Student: The target is the transcriptional repressor NrdR from Alphaproteobacteria.

Target sequence: MRCPFCSNNNTAVKDSRTTDDQTSIRRRRVCDACGSRFTTFEHVQLRDLNVLKRDGRMQPFDRDKVKKAILKSVHKRQITHEQVEKLVTSIARQLELLGEPEIKSTIIGEMVLESLNEIDSVSYIRFASVYQDFKNIDDFVDILSNIKPKK

Starting minibinder: GNKQLRKIARLARRNGVENFPEFLYFMLSDDEFLEWFDKVFDTDKFSEEEFEEKIKKMIEKYRNQ

Computed backbone of the complex, before any changes:
């Protein structure tokens, strides 16, 4: 695997362990050239997922894009990186189980919103404010009316 | 919930906030506001006047950035 710091192709796996939920393999890697350490995750992919964007374009499902959007929304909240990884894995699994060759990008957004609504109201509102394409305030407020009380 | 969000939207619109989703993201990223929000919002330990004053302060802060 290519080192993300120096681009050397020779990186060694030093440790492999299943994640706490047992759905993925976490691998600790060391670059042979620069000595940098980094972590990779191996996830099950049951089938290829293609996302239909609102403008009609098709793109492969990008797990990292979804992860980054969630991380931005949970910034400075008591939600760990591990919790975000589990959330993204759950969403990817649900999409695979739908059995559809094409996934509307709005479905992905709805799944993230449903999950965040159960975890943290602030993160839910932040994600909705960035991800949803609202043309007026009334539509936005209607979506947020499903916010659950803080536990 | 929904009632307070509609009040926030009205206050924001009256005070010249053109991008309500952007304002909400800004407000919910402010450390001082979040400390208040997390502490009191779901407990009903605040008056309607306190709620409006907090929101107006955030609108002014948003507009002055």
């Amino acid at each position: 695997m290519r080192c993300p710091f120096c681009s050397n192709n020779n990186t060694a796996v030093k440790d492999s362990r299943t994640t706490d939920d047992q759905t993925s393999i976490r691998r600790r890697r060391v670059c042979d050239a620069c000595g940098s350490r980094f972590t990779t995750f191996e996830h099950v992919q049951l089938r290829d997922l293609n996302v239909l964007k609102r403008d009609g374009r098709m793109q492969p499902f990008d797990r990292d894009k979804v992860k980054k959007a969630i991380l931005k929304s949970v910034h400075k909240r008591q939600i760990t990186h591990e919790q975000v990884e589990k959330l993204v894995t759950s969403i990817a699994r649900q999409l695979e189980l739908l059995g559809e060759p094409e996934i509307k990008s709005t479905i992905i957004g709805e799944m993230v919103l449903e999950s965040l609504n159960e975890i943290d109201s602030v993160s839910y509102i932040r994600f909705a404010s960035v991800y949803q394409d609202f043309k007026n305030i009334d539509d936005f407020v209607d979506i947020l009316s499903n916010i659950k009380p803080k536990k | 919930g929904n009632k307070q969000l509609r009040k926030i939207a009205r206050l924001a619109r009256r005070n010249g906030v053109e991008n309500f989703p952007e304002f909400l993201y800004f407000m919910l990223s402010d450390d001082e506001f979040l400390e208040w929000f997390d502490k009191v919002f779901d407990t009903d330990k605040f008056s309607e006047e306190e709620f409006e004053e907090k929101i107006k302060k955030m609108i002014e802060k948003y507009r002055n950035q």

All structures, and all verdicts on whether a change alters binding, are computed rather than measured.

What does L5F do to the binder?

Tutor: The modelled interaction gets stronger, so Phe5 is kept. In the binder's first helix, Leu5 rests against target Leu144; the ring also reaches Ile125 and Ile147, probably filling this hydrophobic patch more fully. Binder Tyr25, meanwhile, loses contact with target Lys72.

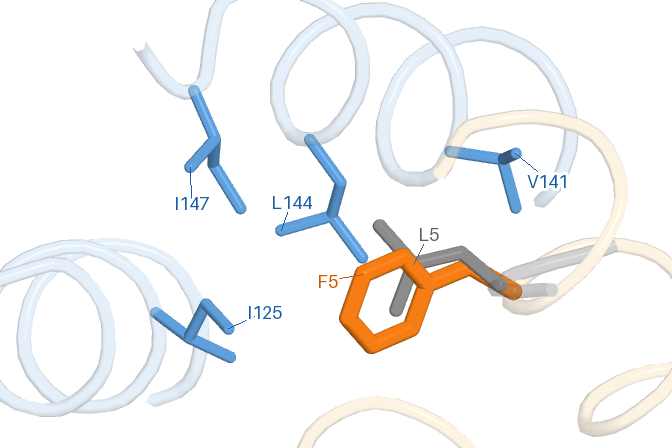
L5F near Ile125, Leu144 and Ile147, with the old side chain gray, the new one orange and target residues blue. Each close-up shows one of several predicted models, with close polar atoms joined by dashes; the discussion ignores those that don't recur across predictions.

Student: What about L24Y, Y25Q, L28G and L34H together?

Tutor: This variant underperforms badly in silico, with no reliable placement on the target. In the best design so far, second-helix Leu24, Tyr25 and Leu28 cover target Val122, Ile125, Arg126, Val130 and Phe140, while third-helix Leu34 meets Val122. Shrinking that surface and making it more polar plausibly undoes the fit, though no single replacement can be blamed.

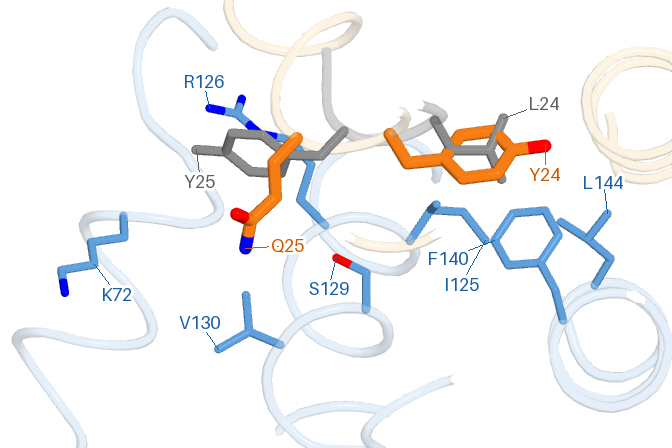
Y25Q and L24Y near target Ile125, Arg126, Val130 and Phe140.

Student: And N2G, at the start of the first helix?

Tutor: It is expected to help, and Gly2 is carried forward. Asn2 lies against target Ser145, which glycine only grazes. Reduced contact does not readily explain the gain.

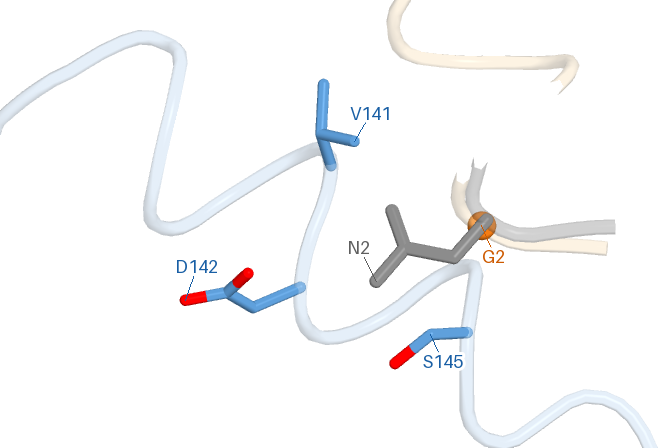
N2G near target Ser145.

Student: How do Y25F, D42Y and F46I fare?

Tutor: Computed binding goes down, so they are dropped. Phe25 keeps tyrosine's contacts with target Arg126 and Val130 and adds Lys72. In the binder's loop, Asp42 skims target Lys150, whereas Tyr42 leans on Pro149; position 46 has no lasting contact either way. These contacts leave the decline unexplained.

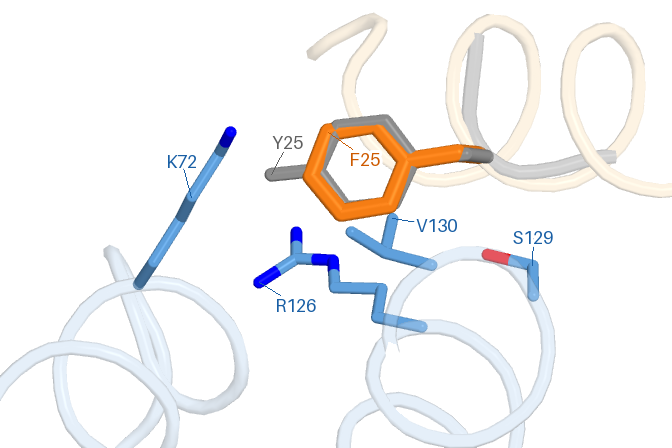
Y25F near target Lys72, Arg126 and Val130.

Student: Suppose Y25F comes with D38E and F41W.

Tutor: That is expected to be a weaker binder and is set aside. Phe25 again adds target Lys72, third-helix Glu38 retains aspartate's salt bridge to target Arg77, and loop position 41 makes no consistent contact with either ring. Nothing here singles out a cause.

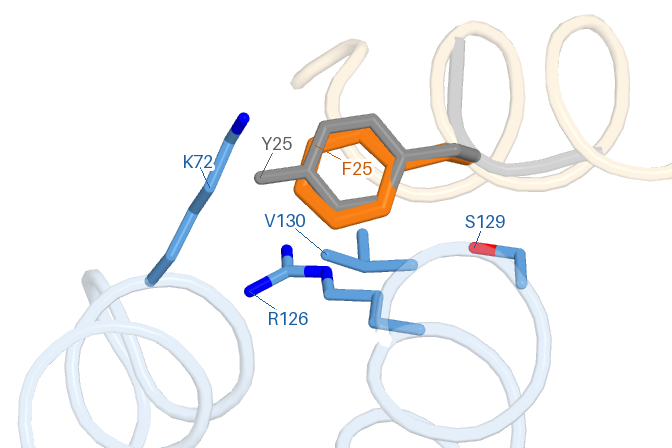
Y25F beside target Lys72, Arg126 and Val130.

Student: What of E22R, Y25F and S29M, all in the second helix?

Tutor: Predicted binding is about level, so the best design so far stands. Position 22 stays out of steady contact, and Phe25 picks up target Lys72. Ser29 only brushes target Arg126, while the longer Met29 lies against it and His75. Binder Arg6 also gains a salt bridge to target Asp138. Added contacts evidently need not bring a net gain.

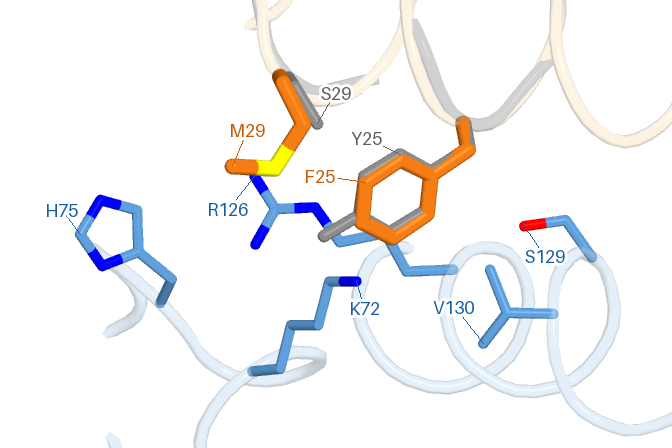
Y25F and S29M near target Lys72, His75, Arg126 and Val130.

Student: What does F41W do alone?

Tutor: The modelled interaction hardly changes, and Phe41 stays for now. Neither ring settles against the target, which may be why the extra bulk matters little.

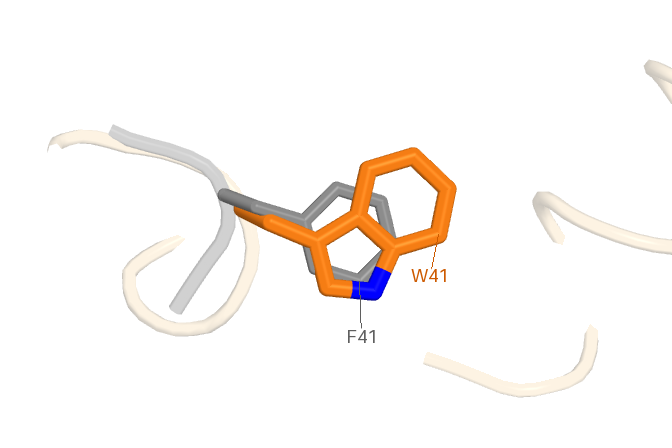
F41W, with no target residue close enough to be drawn.

Student: And D38E alone?

Tutor: Computed binding falls sharply, so Asp38 stays. Both acids form a salt bridge with target Arg77, so the contacts do not explain the drop. Glutamate's extra methylene may make the pairing less favorable, and it could account for the earlier decline alongside Y25F and F41W.

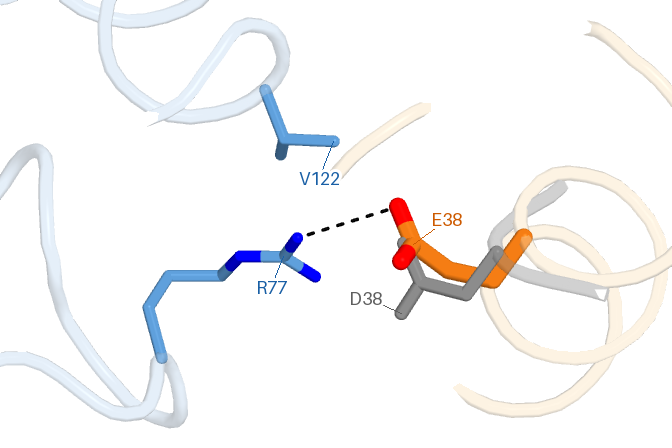
D38E near target Arg77 and Val122.

Student: What happens with F5V, Y25L, L28I and L34D?

Tutor: The variant is expected to be a much weaker binder, lacking any dependable bound arrangement, and is discarded. It removes the rings that meet target Leu144 and Val130, reshapes the side chain against Ile125, and puts a charge where Leu34 meets Val122. Any of these could disrupt the hydrophobic fit.

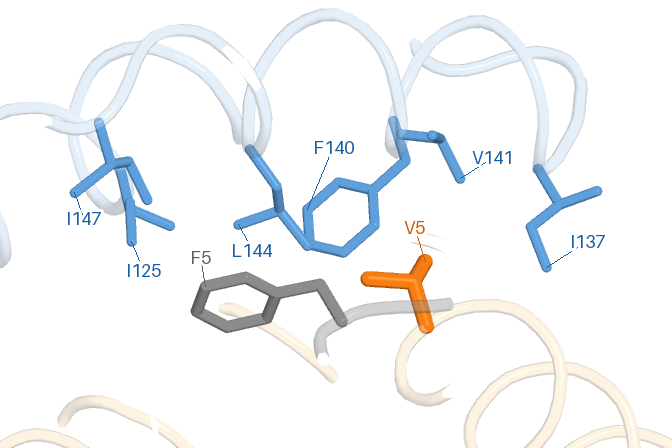
F5V near target Ile125, Leu144 and Ile147.

Student: How about F37L, in the third helix?

Tutor: It is expected to hurt a great deal, so Phe37 remains. The ring sits against target Val122, which leucine scarcely reaches. Hydrophobicity alone seems insufficient here; size and shape probably matter too.

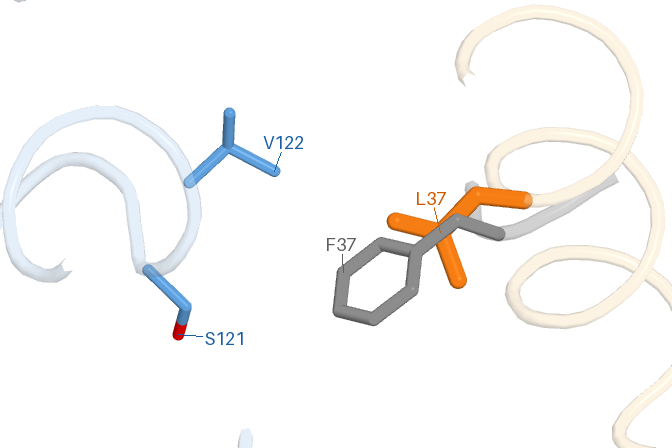
F37L near target Ser121 and Val122.

Student: What comes of F23L, F41W and D42Y?

Tutor: Together they outperform the best design so far in silico, and all are adopted. Position 23, in the second helix, and position 41 have no stable target contact before or after. Tyr42 lightly touches target Lys150, as Asp42 does, and also Ser121. Binder Arg6 gains a salt bridge to target Asp138, but that also appears in an earlier variant with no predicted benefit, so the cause is unclear.

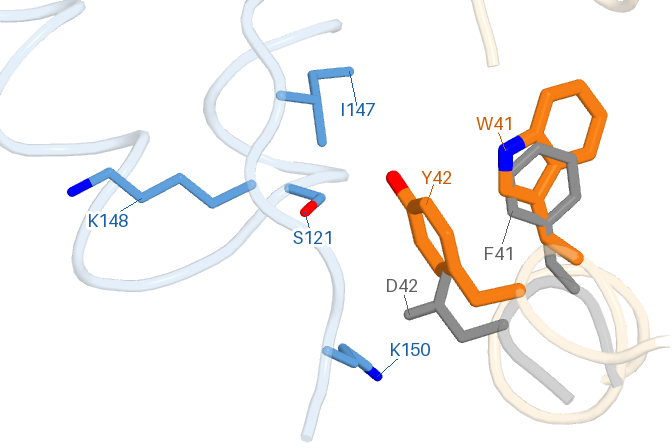
D42Y and F41W, with target Ser121, Ile147 and Lys150.

Student: And D31W, in the third helix?

Tutor: The modelled interaction gets weaker, so Asp31 is retained. Its salt bridge with target Lys76 gives way to a ring lying against that lysine, suggesting that opposite charge serves better here than bulk.

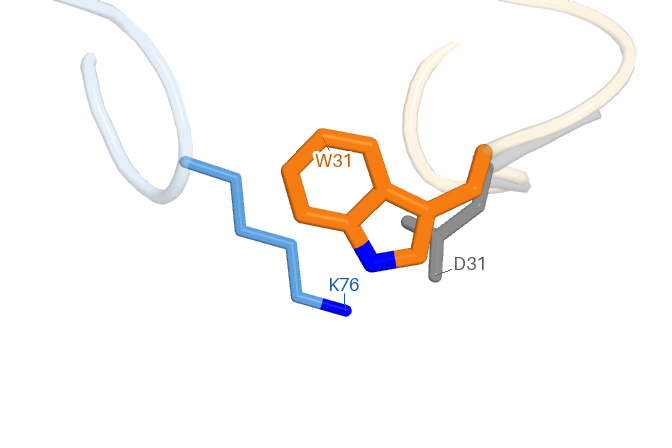
D31W beside target Lys76.

Student: What does Y42R change?

Tutor: Computed binding holds roughly steady, and Tyr42 stays. Arginine trades glancing contacts with target Ser121 and Lys150 for a hydrogen bond to Ser121. This loop position appears to tolerate quite different side chains.

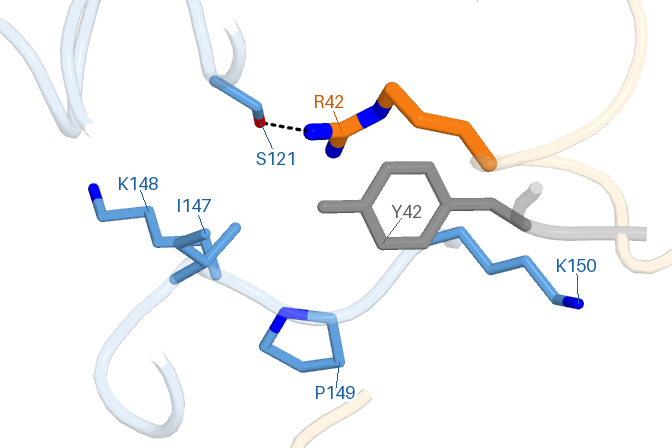
Y42R near target Ser121 and Lys150.

Student: How about Y25F with T43S, S47D and E52R?

Tutor: This is expected to be a stronger binder and becomes the best design so far. Phe25 adds target Lys72 to Arg126 and Val130. Loop positions 43 and 47 and fourth-helix position 52 make no lasting contact, before or after. Elsewhere, binder Phe37 gains target Ile125 and Tyr42 gains Pro149, while Phe5 loses Ile147 and Leu28 loses Val122. The interface seems to resettle, but Y25F also occurs in weaker and unchanged variants, so it cannot take the credit.

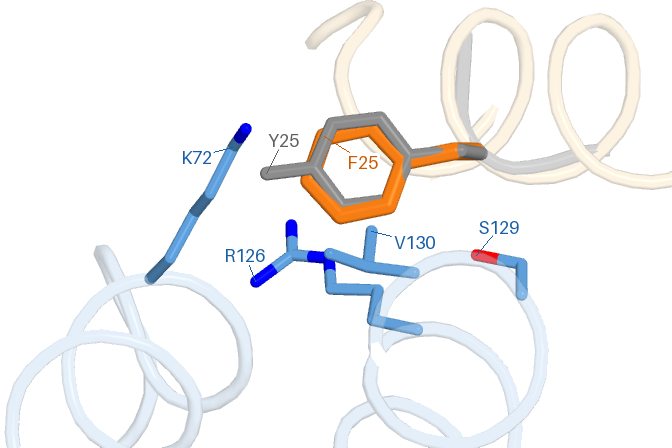
Y25F with target Lys72, Arg126 and Val130.

Student: What about F5L, F20M and F37R?

Tutor: Computed binding drops steeply, with no convincing complex, and the replacements are rejected. Binder Phe5 covers target Ile125 and Leu144, second-helix Phe20 covers Ile137 and Phe140, and Phe37 covers Val122 and Ile125. Losing these rings while bringing a charge to a nonpolar patch is a likely cause, consistent with the separate results at positions 5 and 37.

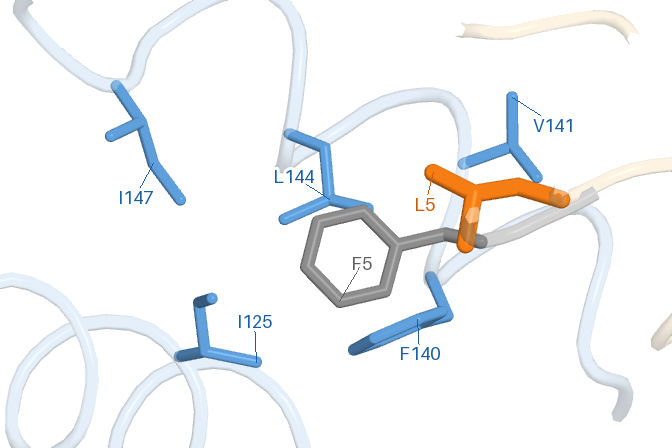
F5L near target Ile125 and Leu144.

Student: And F25E?

Tutor: It underperforms severely in silico, leaving no trustworthy docked position, so Phe25 stays. Target Lys72 and Arg126 might seem to invite an acid, but the ring probably uses the nonpolar stretches of their side chains, along with Val130. Glutamate would replace that surface poorly.

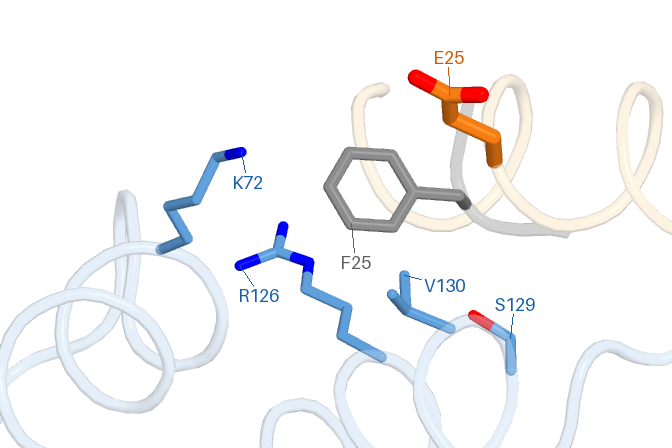
F25E near target Lys72, Arg126 and Val130.

Student: What does R6Y do, in the first helix?

Tutor: The modelled interaction is about as strong as before, and Arg6 is left in place. Tyrosine keeps the contact with target Val141 but gives up salt bridges to Asp138 and Asp142. Those pairings may add little net benefit, or the ring may compensate.

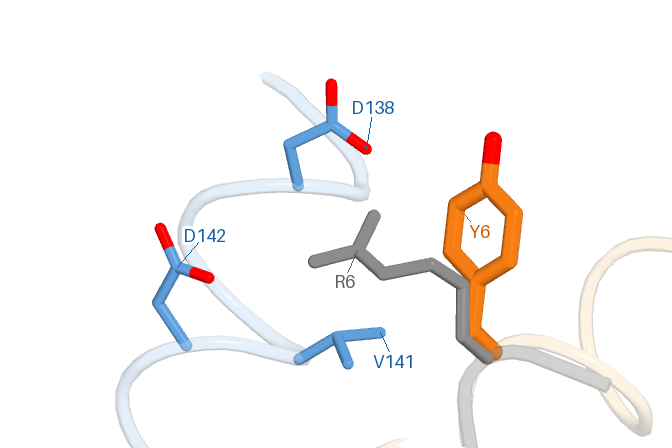
R6Y near target Asp138, Val141 and Asp142.

Student: Which design is best overall?

Tutor: The one carrying N2G, L5F, F23L, Y25F, F41W, D42Y, T43S, S47D and E52R. It is predicted to bind far more strongly than the starting design, with a confidently modelled interface.

Final sequence: GGKQFRKIARLARRNGVENFPELLFFMLSDDEFLEWFDKVWYSDKFDEEEFREKIKKMIEKYRNQ

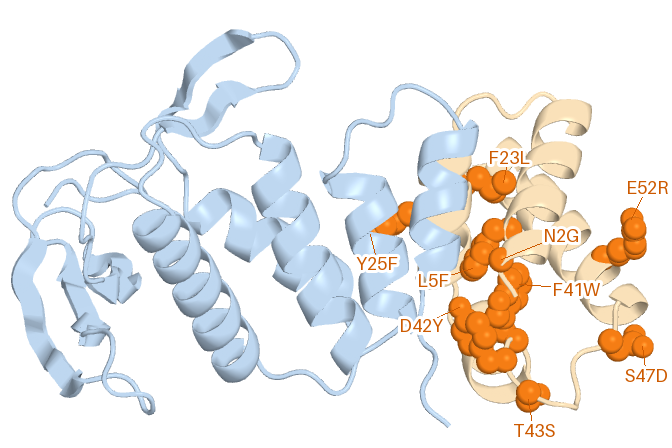
The whole final complex, with the target pale blue, the binder pale orange and side chains that differ from the start as orange spheres.

Student: So what does this target want from a binder?

Tutor: The predictions favor a broad hydrophobic face with aromatic rings at key positions: binder Phe5 against target Ile125 and Leu144, Phe37 against Val122 and Ile125, and a ring at 25 against Lys72, Arg126 and Val130. Binder Phe20, Pro21, Leu24, Leu28 and Leu34 complete that face, and Leu28 also makes a backbone hydrogen bond with target Arg126, though none of these is tested alone.

Beside that face, the predictions favor aspartates at binder positions 31 and 38, paired with target Lys76 and Arg77. Glycine is preferred to asparagine at 2, while 6 and 42 accept arginine or tyrosine. The changes to avoid, by these predictions, are shrinking the rings at 5 and 37, putting charges into the hydrophobic face, swapping the acid at 31 for tryptophan, and lengthening the one at 38.